# Mutating a minibinder against staphopain B

Target, staphopain B from Staphylococcus aureus: DQVQYENTLKNFKIREQQFDNSWCAGFSMAALLNATKNTDTYNAHDIMRTLYPEVSEQDLPNCATFPNQMIEYGKSQGRDIHYQEGVPSYNQVDQLTKDNVGIMILAQSVSQNPNDPHLGHALAVVGNAKINDQEKLIYWNPWDTELSIQDADSSLLHLSFNRDYNWYGSMIGY

Starting binder: GLEEAVREIEELLEEVKRDHGAKSYYISVFDEDGFRVIAVIVDIPDEDQRDKAAIRLIALKKRIERENPGIEVRFGDPETENAFDVLFQ

Folding the sequences together gives this model.
């Protein structure tokens, strides 16, 4: 493969991995804020603790996140977060990433079974690239220890072997 | 097993109705790629109560999945047009 262009958040690093907890948004926000503030002080546990200050340590792994909490947390950290429907365009990701603005992916599981609930999962946009003349977005799934790449014109995320997710929205501003 | 897992989930959901004001819940069981899936949709109108109930439901999900490697439990809200009613795990 020929990498013709690559643009990523300058200080993005994978420092954590989601394991046996419901903290996908916490991991994603921590990674984005560390990158865009050029620090290493955010982590998923501390973010979830902030969202749930009175929950026991035993129950904290079972705490999940709603979109309003994502916006309020960003505001508490000096970031003006706004929701944008769908997948930001390749050019939009390129510009936002150059401007050091973090983007969180809001995805929900795809199922043809009407009785199967749509499961929410939050991920971090890392940047964009052009590979073999194809425009790509680069993202981090908190389940993983490596970055992922997908076509910029697709909203379908292949996050596990038997379950796709739809990138239905984005939180912009981390 | 499966029957006991479903019974435990039903028992918790009856508590969720009493404790957190769930209007309704629906449980279905199906097979997917070698797993038995217990899919649960629960309708809790009050956002604060939904947060509190979710902690209990997710705790049970994790215990059931740990004790039954071939079973996956999925909890979620009724289908909604409001993008802000999705729970992120």
């Amino acid at each position: 493969d020929q990498v013709q262009y690559e643009n990523t958040l300058k200080n993005f690093k994978i420092r954590e991995q989601q394991f046996d907890n419901s903290w996908c948004a916490g991991f994603s926000m921590a990674a984005l804020l560390n990158a865009t503030k050029n620090t290493d002080t955010y982590n998923a546990h501390d973010i979830m603790r902030t969202l749930y200050p009175e929950v026991s340590e035993q129950d904290l792994p079972n705490c999940a996140t709603f979109p309003n909490q994502m916006i309020e947390y960003g505001k508490s950290q000096g970031r003006d977060i706004h929701y944008q429907e769908g997948v930001p365009s390749y050019n939009q990701v390129d510009q936002l990433t150059k401007d050091n603005v973090g983007i969180m992916i809001l995805a929900q599981s795809v199922s043809q079974n009407p009785n199967d609930p749509h499961l929410g999962h939050a991920l971090a946009v890392v940047g964009n690239a052009k590979i073999n003349d194809q425009e790509k977005l680069i993202y981090w799934n908190p389940w993983d220890t490596e970055l992922s790449i997908q076509d910029a014109d697709s909203s379908l995320l292949h996050l596990s072997f038997n379950r796709d997710y739809n990138w239905y929205g984005s939180m912009i501003g981390y | 097993g499966l029957e006991e897992a479903v019974r435990e989930i039903e028992e918790l959901l009856e508590e969720v109705k009493r404790d957190h004001g769930a209007k309704s819940y629906y449980i279905s069981v199906f097979d997917e790629d070698g797993f038995r899936v217990i899919a649960v949709i629960v309708d809790i109108p009050d956002e604060d109560q939904r947060d509190k109930a979710a902690i209990r439901l997710i705790a049970l999900k994790k215990r059931i999945e740990r004790e039954n490697p071939g079973i996956e439990v999925r909890f979620g809200d009724p289908e909604t047009e409001n993008a802000f009613d999705v729970l992120f795990q």

All structures and outcomes here come from computation, and none was measured.

## E32N and I41N

Binder E32 lay near the similarly charged target D116, and I41 rested against target N115. Under these two strand mutations, predicted affinity went down relative to the start.

N32 made no lasting contact. N41 hydrogen-bonded to the backbone of target N115, but binder Y26 lost its packing there. The new polar contacts may not have repaid the loss of a hydrophobic side chain. The start remained the working design.

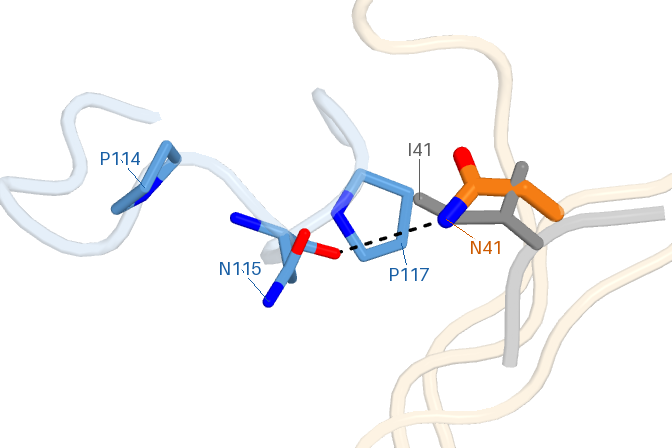
I41N beside target P114, N115 and P117, with the old side chain gray, the new one orange and target residues blue. The close-ups each come from a single predicted structure, whose polar contacts are dashed; a bond that most other predictions lack is treated as absent in the text.

## I55Y

I55, on the binder's second helix, touched target C63. The I55Y variant showed far poorer predicted binding and was dropped.

It could not be placed reliably on the target, so its contacts were uncertain. A tyrosine ring may be too bulky for the space that isoleucine filled.

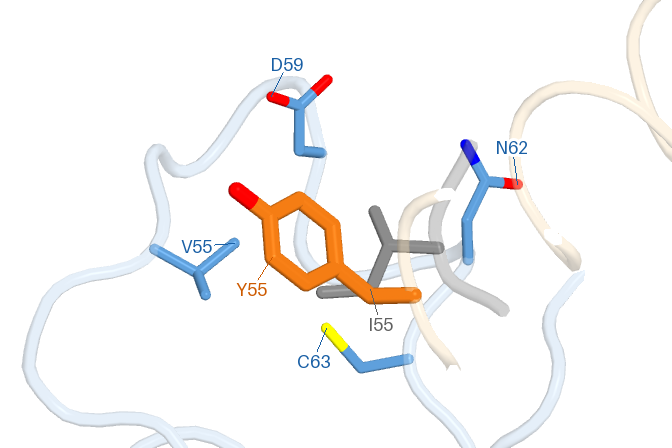
I55Y with target V55, D59, N62 and C63.

## I55L, F75M, F84L and F88I

Binder I55 met target C63, while F75 grazed target P117 and L119. In the binder's C-terminal tail, F84 sat against target P67, N68, I71, Y83 and M171, and F88 nestled among target P67, M70, L106, G120, H121, A122 and Y168.

This form was predicted to perform far worse than the working design, and no dependable complex emerged. Losing the well-enclosed F88 ring was a plausible cause, although the four mutations were not separated.

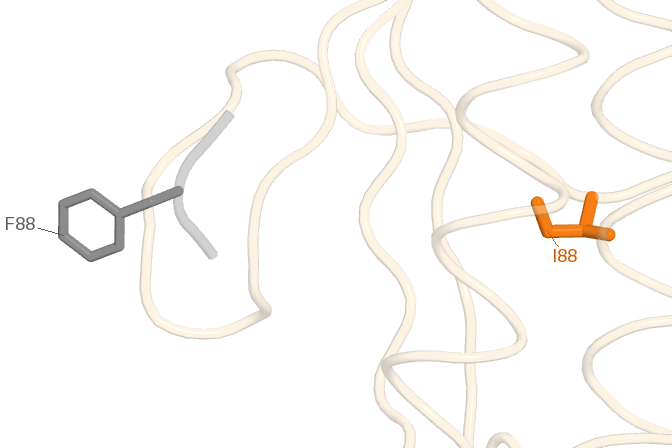
F88I, with the old binder overlaid on the new pose and no target residue near enough to draw.

## Y26N and E72Y

On the binder's sheet, Y26 leaned on target N115 and E72 formed a salt bridge with target R163. The change seemed to hurt predicted binding badly and was set aside.

The binding geometry became uncertain. Tyrosine cannot supply the charge for that salt bridge, which may have mattered, but Y26N could also have contributed.

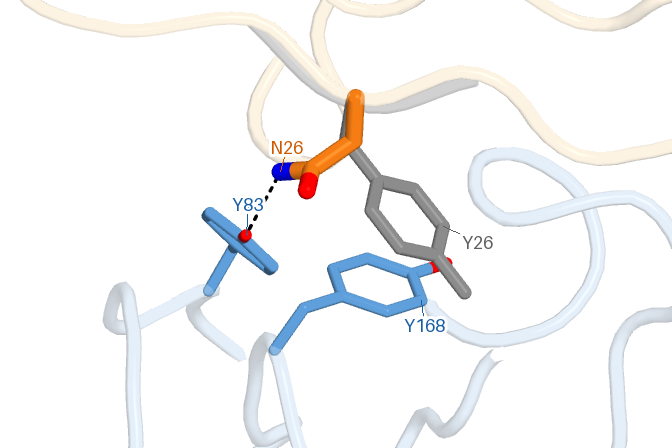
Y26N with target Y83 and Y168, the old binder overlaid on the new pose.

## D51K

D51, on the second helix, lay against target F66. With lysine in its place, the binder's predicted affinity rose sharply, and this became the working design.

K51 kept the contact with target F66 and also reached target Y52 and Q69. Lysine's long hydrocarbon stem and positive tip generally suit aromatic surroundings better than a short carboxylate, which is costly to strip of water. Removing aspartate may therefore have mattered as much as adding lysine.

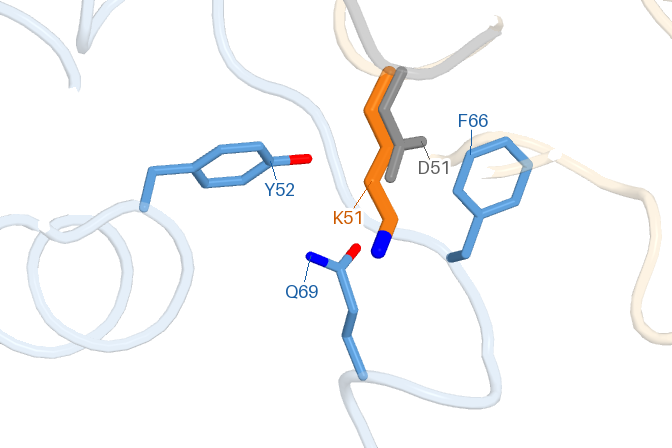
D51K with target Y52, F66 and Q69.

## E72D and E79H

Binder E72 paired with target R163, and the loop residue E79 only brushed target H118. Under these mutations, modelled affinity fell, so neither was kept.

D72 preserved the salt bridge, while H79 found no stable partner. Elsewhere, binder A83 lost its backbone hydrogen bond to target Y168, and V86 left target Q108. Those tail adjustments may have been costly, but new contacts formed too, leaving the cause unclear.

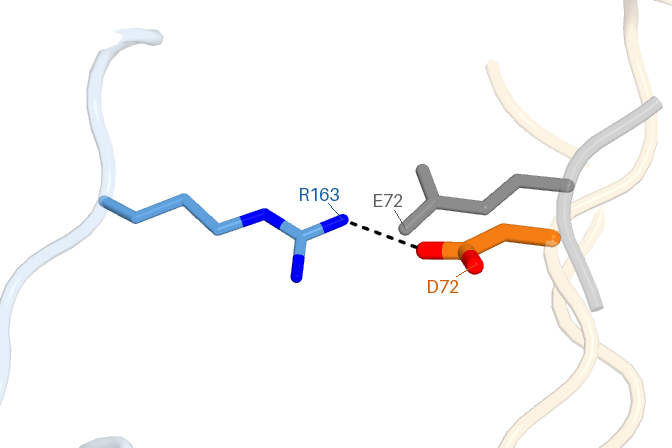
E72D with target R163.

## R74Y

Binder R74 formed a salt bridge with target D116 and touched target P117 and L119, but also sat near the positive target R163. The R74Y variant showed essentially unchanged predicted binding, and the working design kept arginine.

Y74 stayed against target L119 and hydrogen-bonded to target R163. Giving up an attraction while relieving a repulsion probably came out about even.

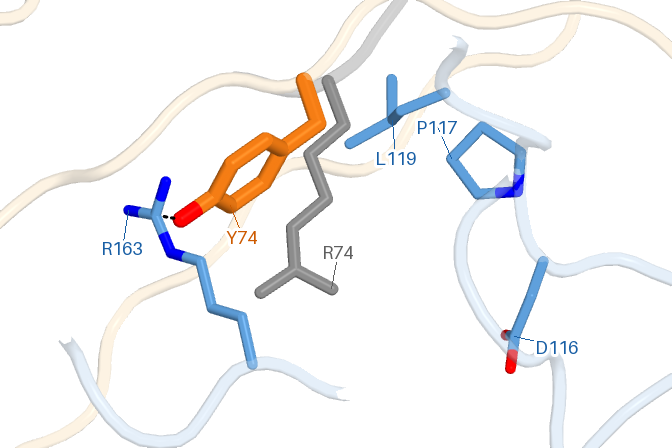
R74Y with target D116, P117, L119 and R163.

## E47F and K51M

Both helix residues touched target F66, with K51 also meeting target Y52 and Q69. This form performed far worse than the working design in the predictions.

F47 lay against target F66 and Q69, and M51 against target Y52, A64 and F66. Binder K62 and Q89 lost hydrogen bonds to target P61 and Q18, respectively. Local packing survived, so the contacts did not readily explain so large a drop. Making both positions hydrophobic did not pay, even beside aromatic residues.

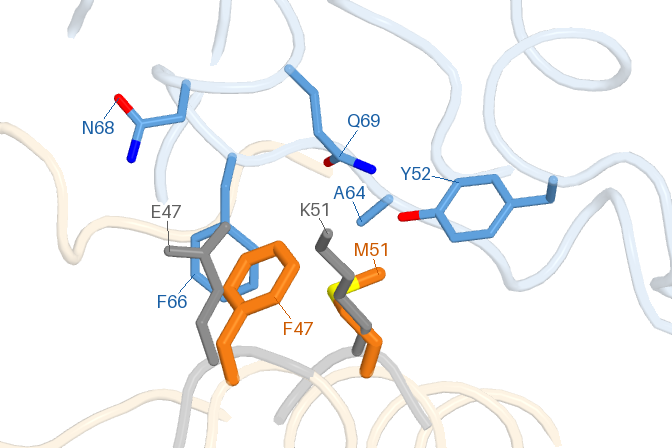
K51M and E47F with target Y52, A64, F66, N68 and Q69.

## E47R, I55W, V86W and Q89N

On the helix, E47 touched target F66, and I55 touched target D59, N62 and C63. In the tail, V86 met target Q108, while the Q89 backbone hydrogen-bonded to target Q18 and G120.

The combination appeared to do heavy damage to predicted binding and was discarded. No trustworthy placement was found. As with tyrosine, a large ring at position 55 may not have fitted, though any of the mutations could have shared the blame.

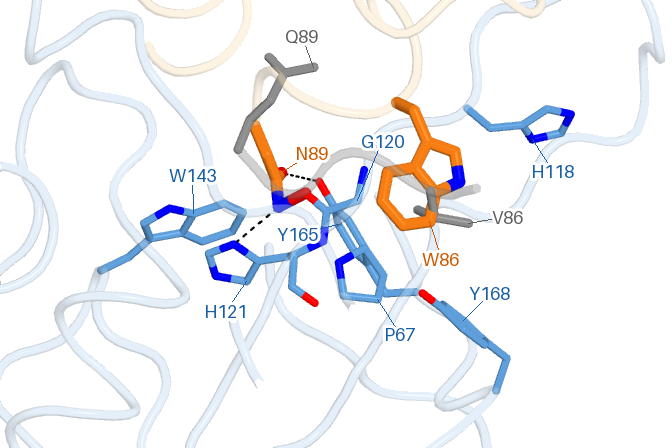
Q89N and V86W with target P67, H118, G120, H121, W143, Y165 and Y168.

## F75L and Q89W

Binder F75 skimmed target P117 and L119, and Q89 held target Q18 and G120 through its backbone. When the binder carried both mutations, its expected affinity fell, and the working design stood.

L75 remained peripheral. W89 touched target S22 and made backbone hydrogen bonds to target G120 and H121, but no longer to Q18. Binder L87 also lost its bond to target G120, suggesting that the bulky terminal residue disturbed the tail's seating.

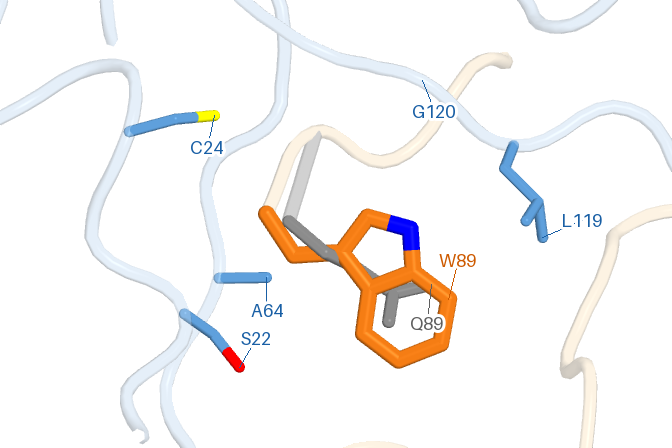
Q89W with target S22, C24, A64, L119 and G120.

## K62Y and A83V

Binder K62 hydrogen-bonded to target N62 and the backbones of target D20 and P61. Binder A83 sat against target Y83 and Y168. Under this pair, computed affinity dropped steeply, and both were left behind.

The modelled complex was too uncertain to interpret. A ring in the polar site around position 62, or a branched side chain at 83, might have fitted poorly.

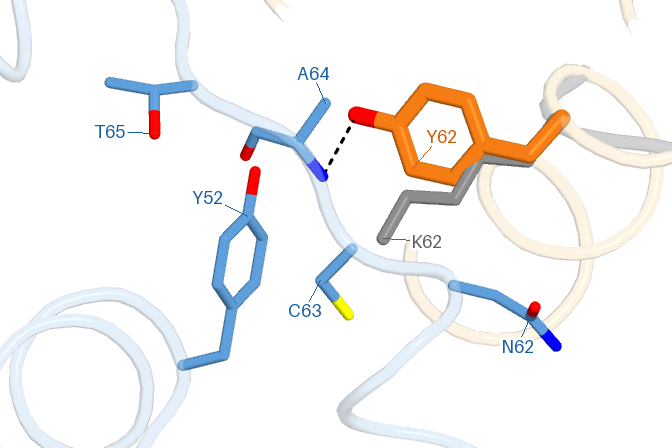
K62Y with target Y52, N62, C63, A64 and T65, the old binder overlaid on the new pose.

## S28L, I41W, R74H and V86S

Binder S28, I41 and V86 touched target N115, P117 and Q108, respectively, and R74 paired with target D116. The variant showed poorer predicted binding and was not adopted.

L28 and W41 both met target N115, H74 hydrogen-bonded to target D116, and S86 made only glancing contact. The binder shifted, taking R50 off target F66 and K51 off target Y52. Extra bulk on the sheet may have levered the helix out of position.

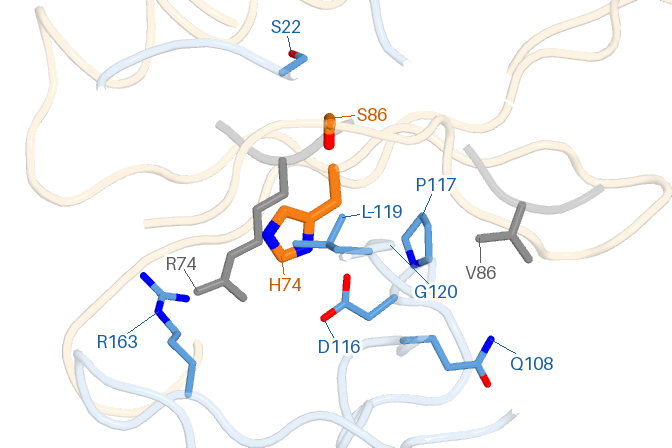
R74H and V86S with target S22, Q108, D116, P117, L119, G120 and R163.

## F30Q, A54T, K62L and F88D

Binder F30 covered target N113 and D116, and A54 just reached target N62. K62 hydrogen-bonded to target D20, P61 and N62, while F88 filled the pocket around target M70 and L106. This form was predicted to fare far worse than the working design.

It had no reliable binding position. Putting a carboxylate where F88 had occupied a largely nonpolar pocket was a likely liability, though it was not tested alone.

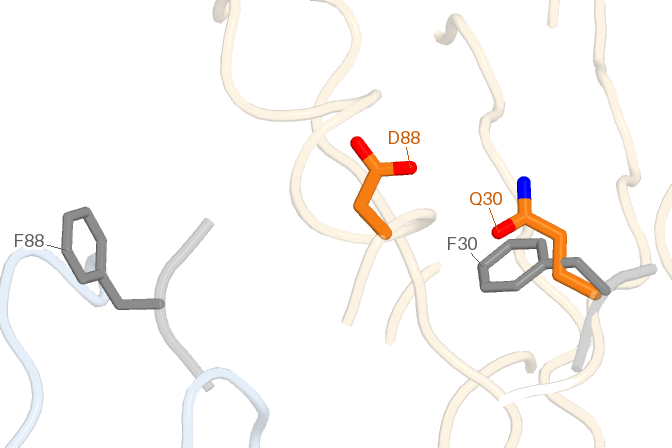
F88D and F30Q, with the old binder overlaid on the new pose and no target residue near enough to draw.

## Y26K, K51A, A83P and F84L

Binder Y26 touched target N115, and K51 touched target Y52, F66 and Q69. A83 and F84 shared the patch around target Y83. Together, the mutations seemed to do little to predicted binding, so the working design stayed.

K26 hydrogen-bonded to target N115, and P83 preserved alanine's contacts. A51 hardly reached the target, and L84 retained only target P67 and Y83. Either the contacts lost at 51 and 84 were dispensable, or the other mutations compensated.

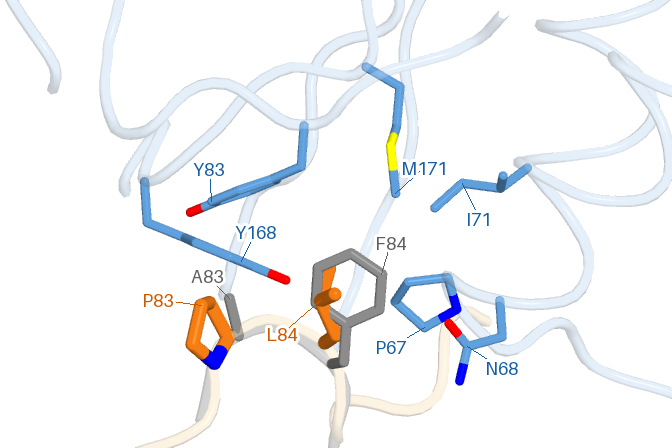
F84L and A83P with target P67, N68, I71, Y83, Y168 and M171.

## Q89E

The binder's terminal Q89 used its backbone to engage target Q18 and G120. With glutamate there, predicted affinity declined, and glutamine was retained.

E89 kept both bonds and touched target S22, while binder I55 lost contact with target D59 and N62. The local contacts offered no clear explanation, but a second negative charge beside the terminal carboxylate may have been unfavorable.

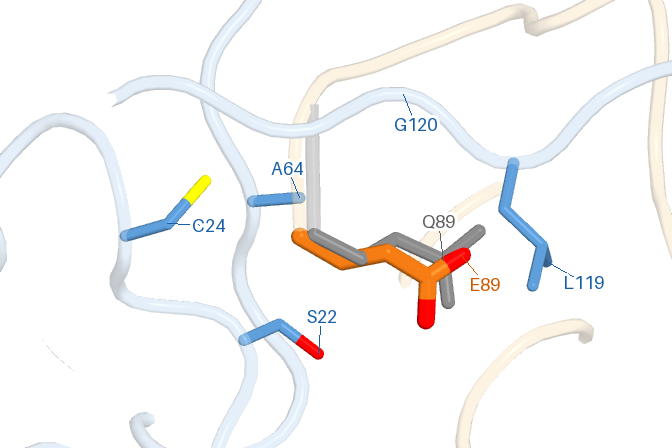
Q89E with target S22, C24, A64, L119 and G120.

## F30W and I58N

F30, on the first strand, rested on target N113 and D116. I58, on the second helix, touched target N62. Under these mutations, predicted affinity went up, and both entered the working design.

W30 extended its reach to target N115. N58 kept isoleucine's contact and added hydrogen bonds to target S22 and the target N62 backbone. An amide plausibly suited that polar spot better, although neither mutation was tried alone.

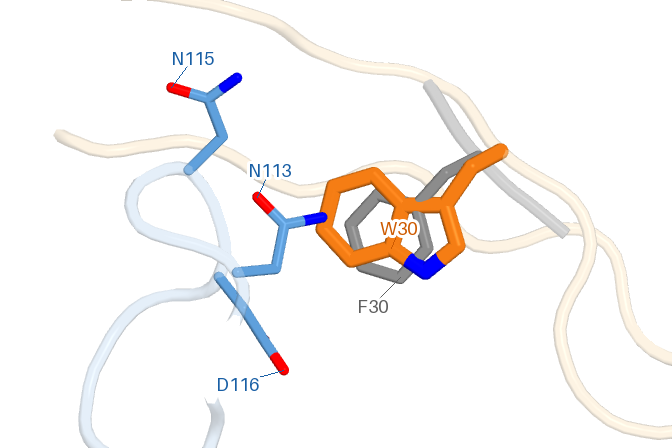
F30W with target N113, N115 and D116.

## E47Q and R50A

Binder E47 and R50 both lay against target F66. The variant showed about the same predicted binding and was not carried forward.

Q47 and A50 still touched that ring, suggesting that the contact did not need this pair of charges.

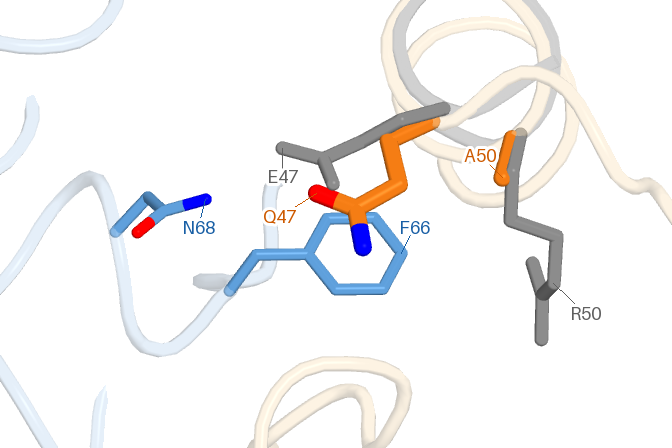
E47Q and R50A with target F66 and N68.

## Y26Q, E47P, Q49E and K62N

Binder Y26 met target N115, E47 met target F66, and Q49 had no consistent partner. K62 engaged target D20, N21, P61 and N62. In the predictions, this form performed on a par with the working design, which was retained.

Q26 hydrogen-bonded to target N115, P47 touched target F66, and E49 remained uninvolved. The new asparagine at 62 kept only the bond to target N62, so lysine's wider network appeared dispensable in this combination.

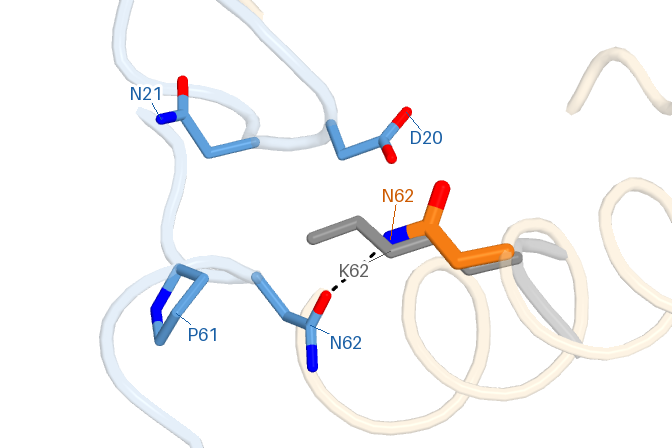
K62N with target D20, N21, P61 and N62.

## Y26K, W30F, E47Q and A83P

Binder Y26 touched target N115, and W30 spanned target N113, N115 and D116. E47 lay on target F66, and A83 on target Y83 and Y168. The set seemed to help predicted binding slightly, and all four mutations were kept.

K26 hydrogen-bonded to target N115, which the restored F30 no longer reached. Q47 and P83 preserved the earlier contacts. The new bond, or a tail stiffened by proline, might explain the small gain.

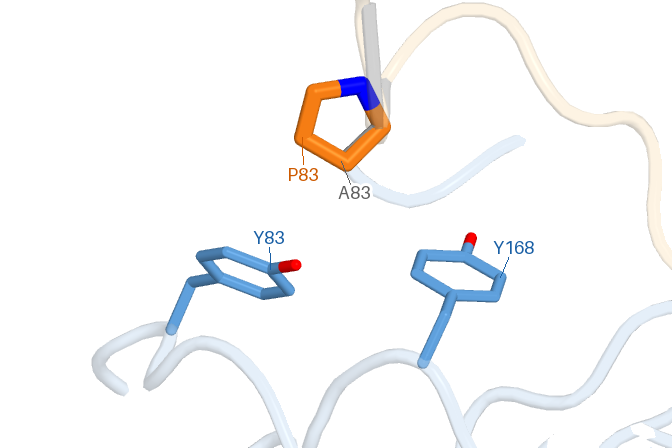
A83P with target Y83 and Y168.

## What staphopain B wants from a binder

The best design overall carried Y26K, E47Q, D51K, I58N and A83P, and was predicted to bind far better than the start.

Its sequence: GLEEAVREIEELLEEVKRDHGAKSYKISVFDEDGFRVIAVIVDIPDQDQRKKAAIRLNALKKRIERENPGIEVRFGDPETENPFDVLFQ

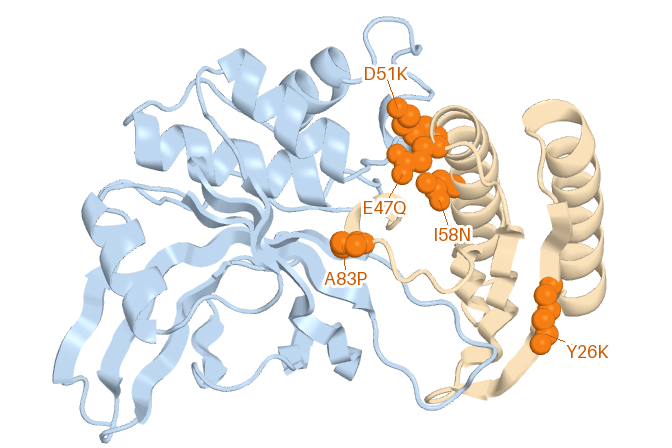
The whole final complex, with the target pale blue, the binder pale orange and side chains that differ from the start as orange spheres.

The predictions favored a tail held by backbone hydrogen bonds to target Q18, T65 and G120, with binder F88 filling the pocket around target M70 and L106. Binder position 83 accepted alanine or proline, and F84 added broad packing, though leucine was tolerated in one combination. Glutamine was preferred to glutamate at 89.

On the helix, the clearest predicted gain came from replacing aspartate with lysine at 51, beside target Y52 and F66. The favored designs also had isoleucine at 55, asparagine at 58 and a hydrogen-bonding side chain at 62. On the sheet, they had an aromatic residue at 30 and glutamate at 72 facing target R163, while positions 26 and 74 allowed more variety.

The predictions argued most directly against aspartate at 51, a large ring at 55 and an added negative charge at 89. Replacing F88, or making 47 and 51 hydrophobic together, also went with large predicted losses, though that evidence came only from combined mutations.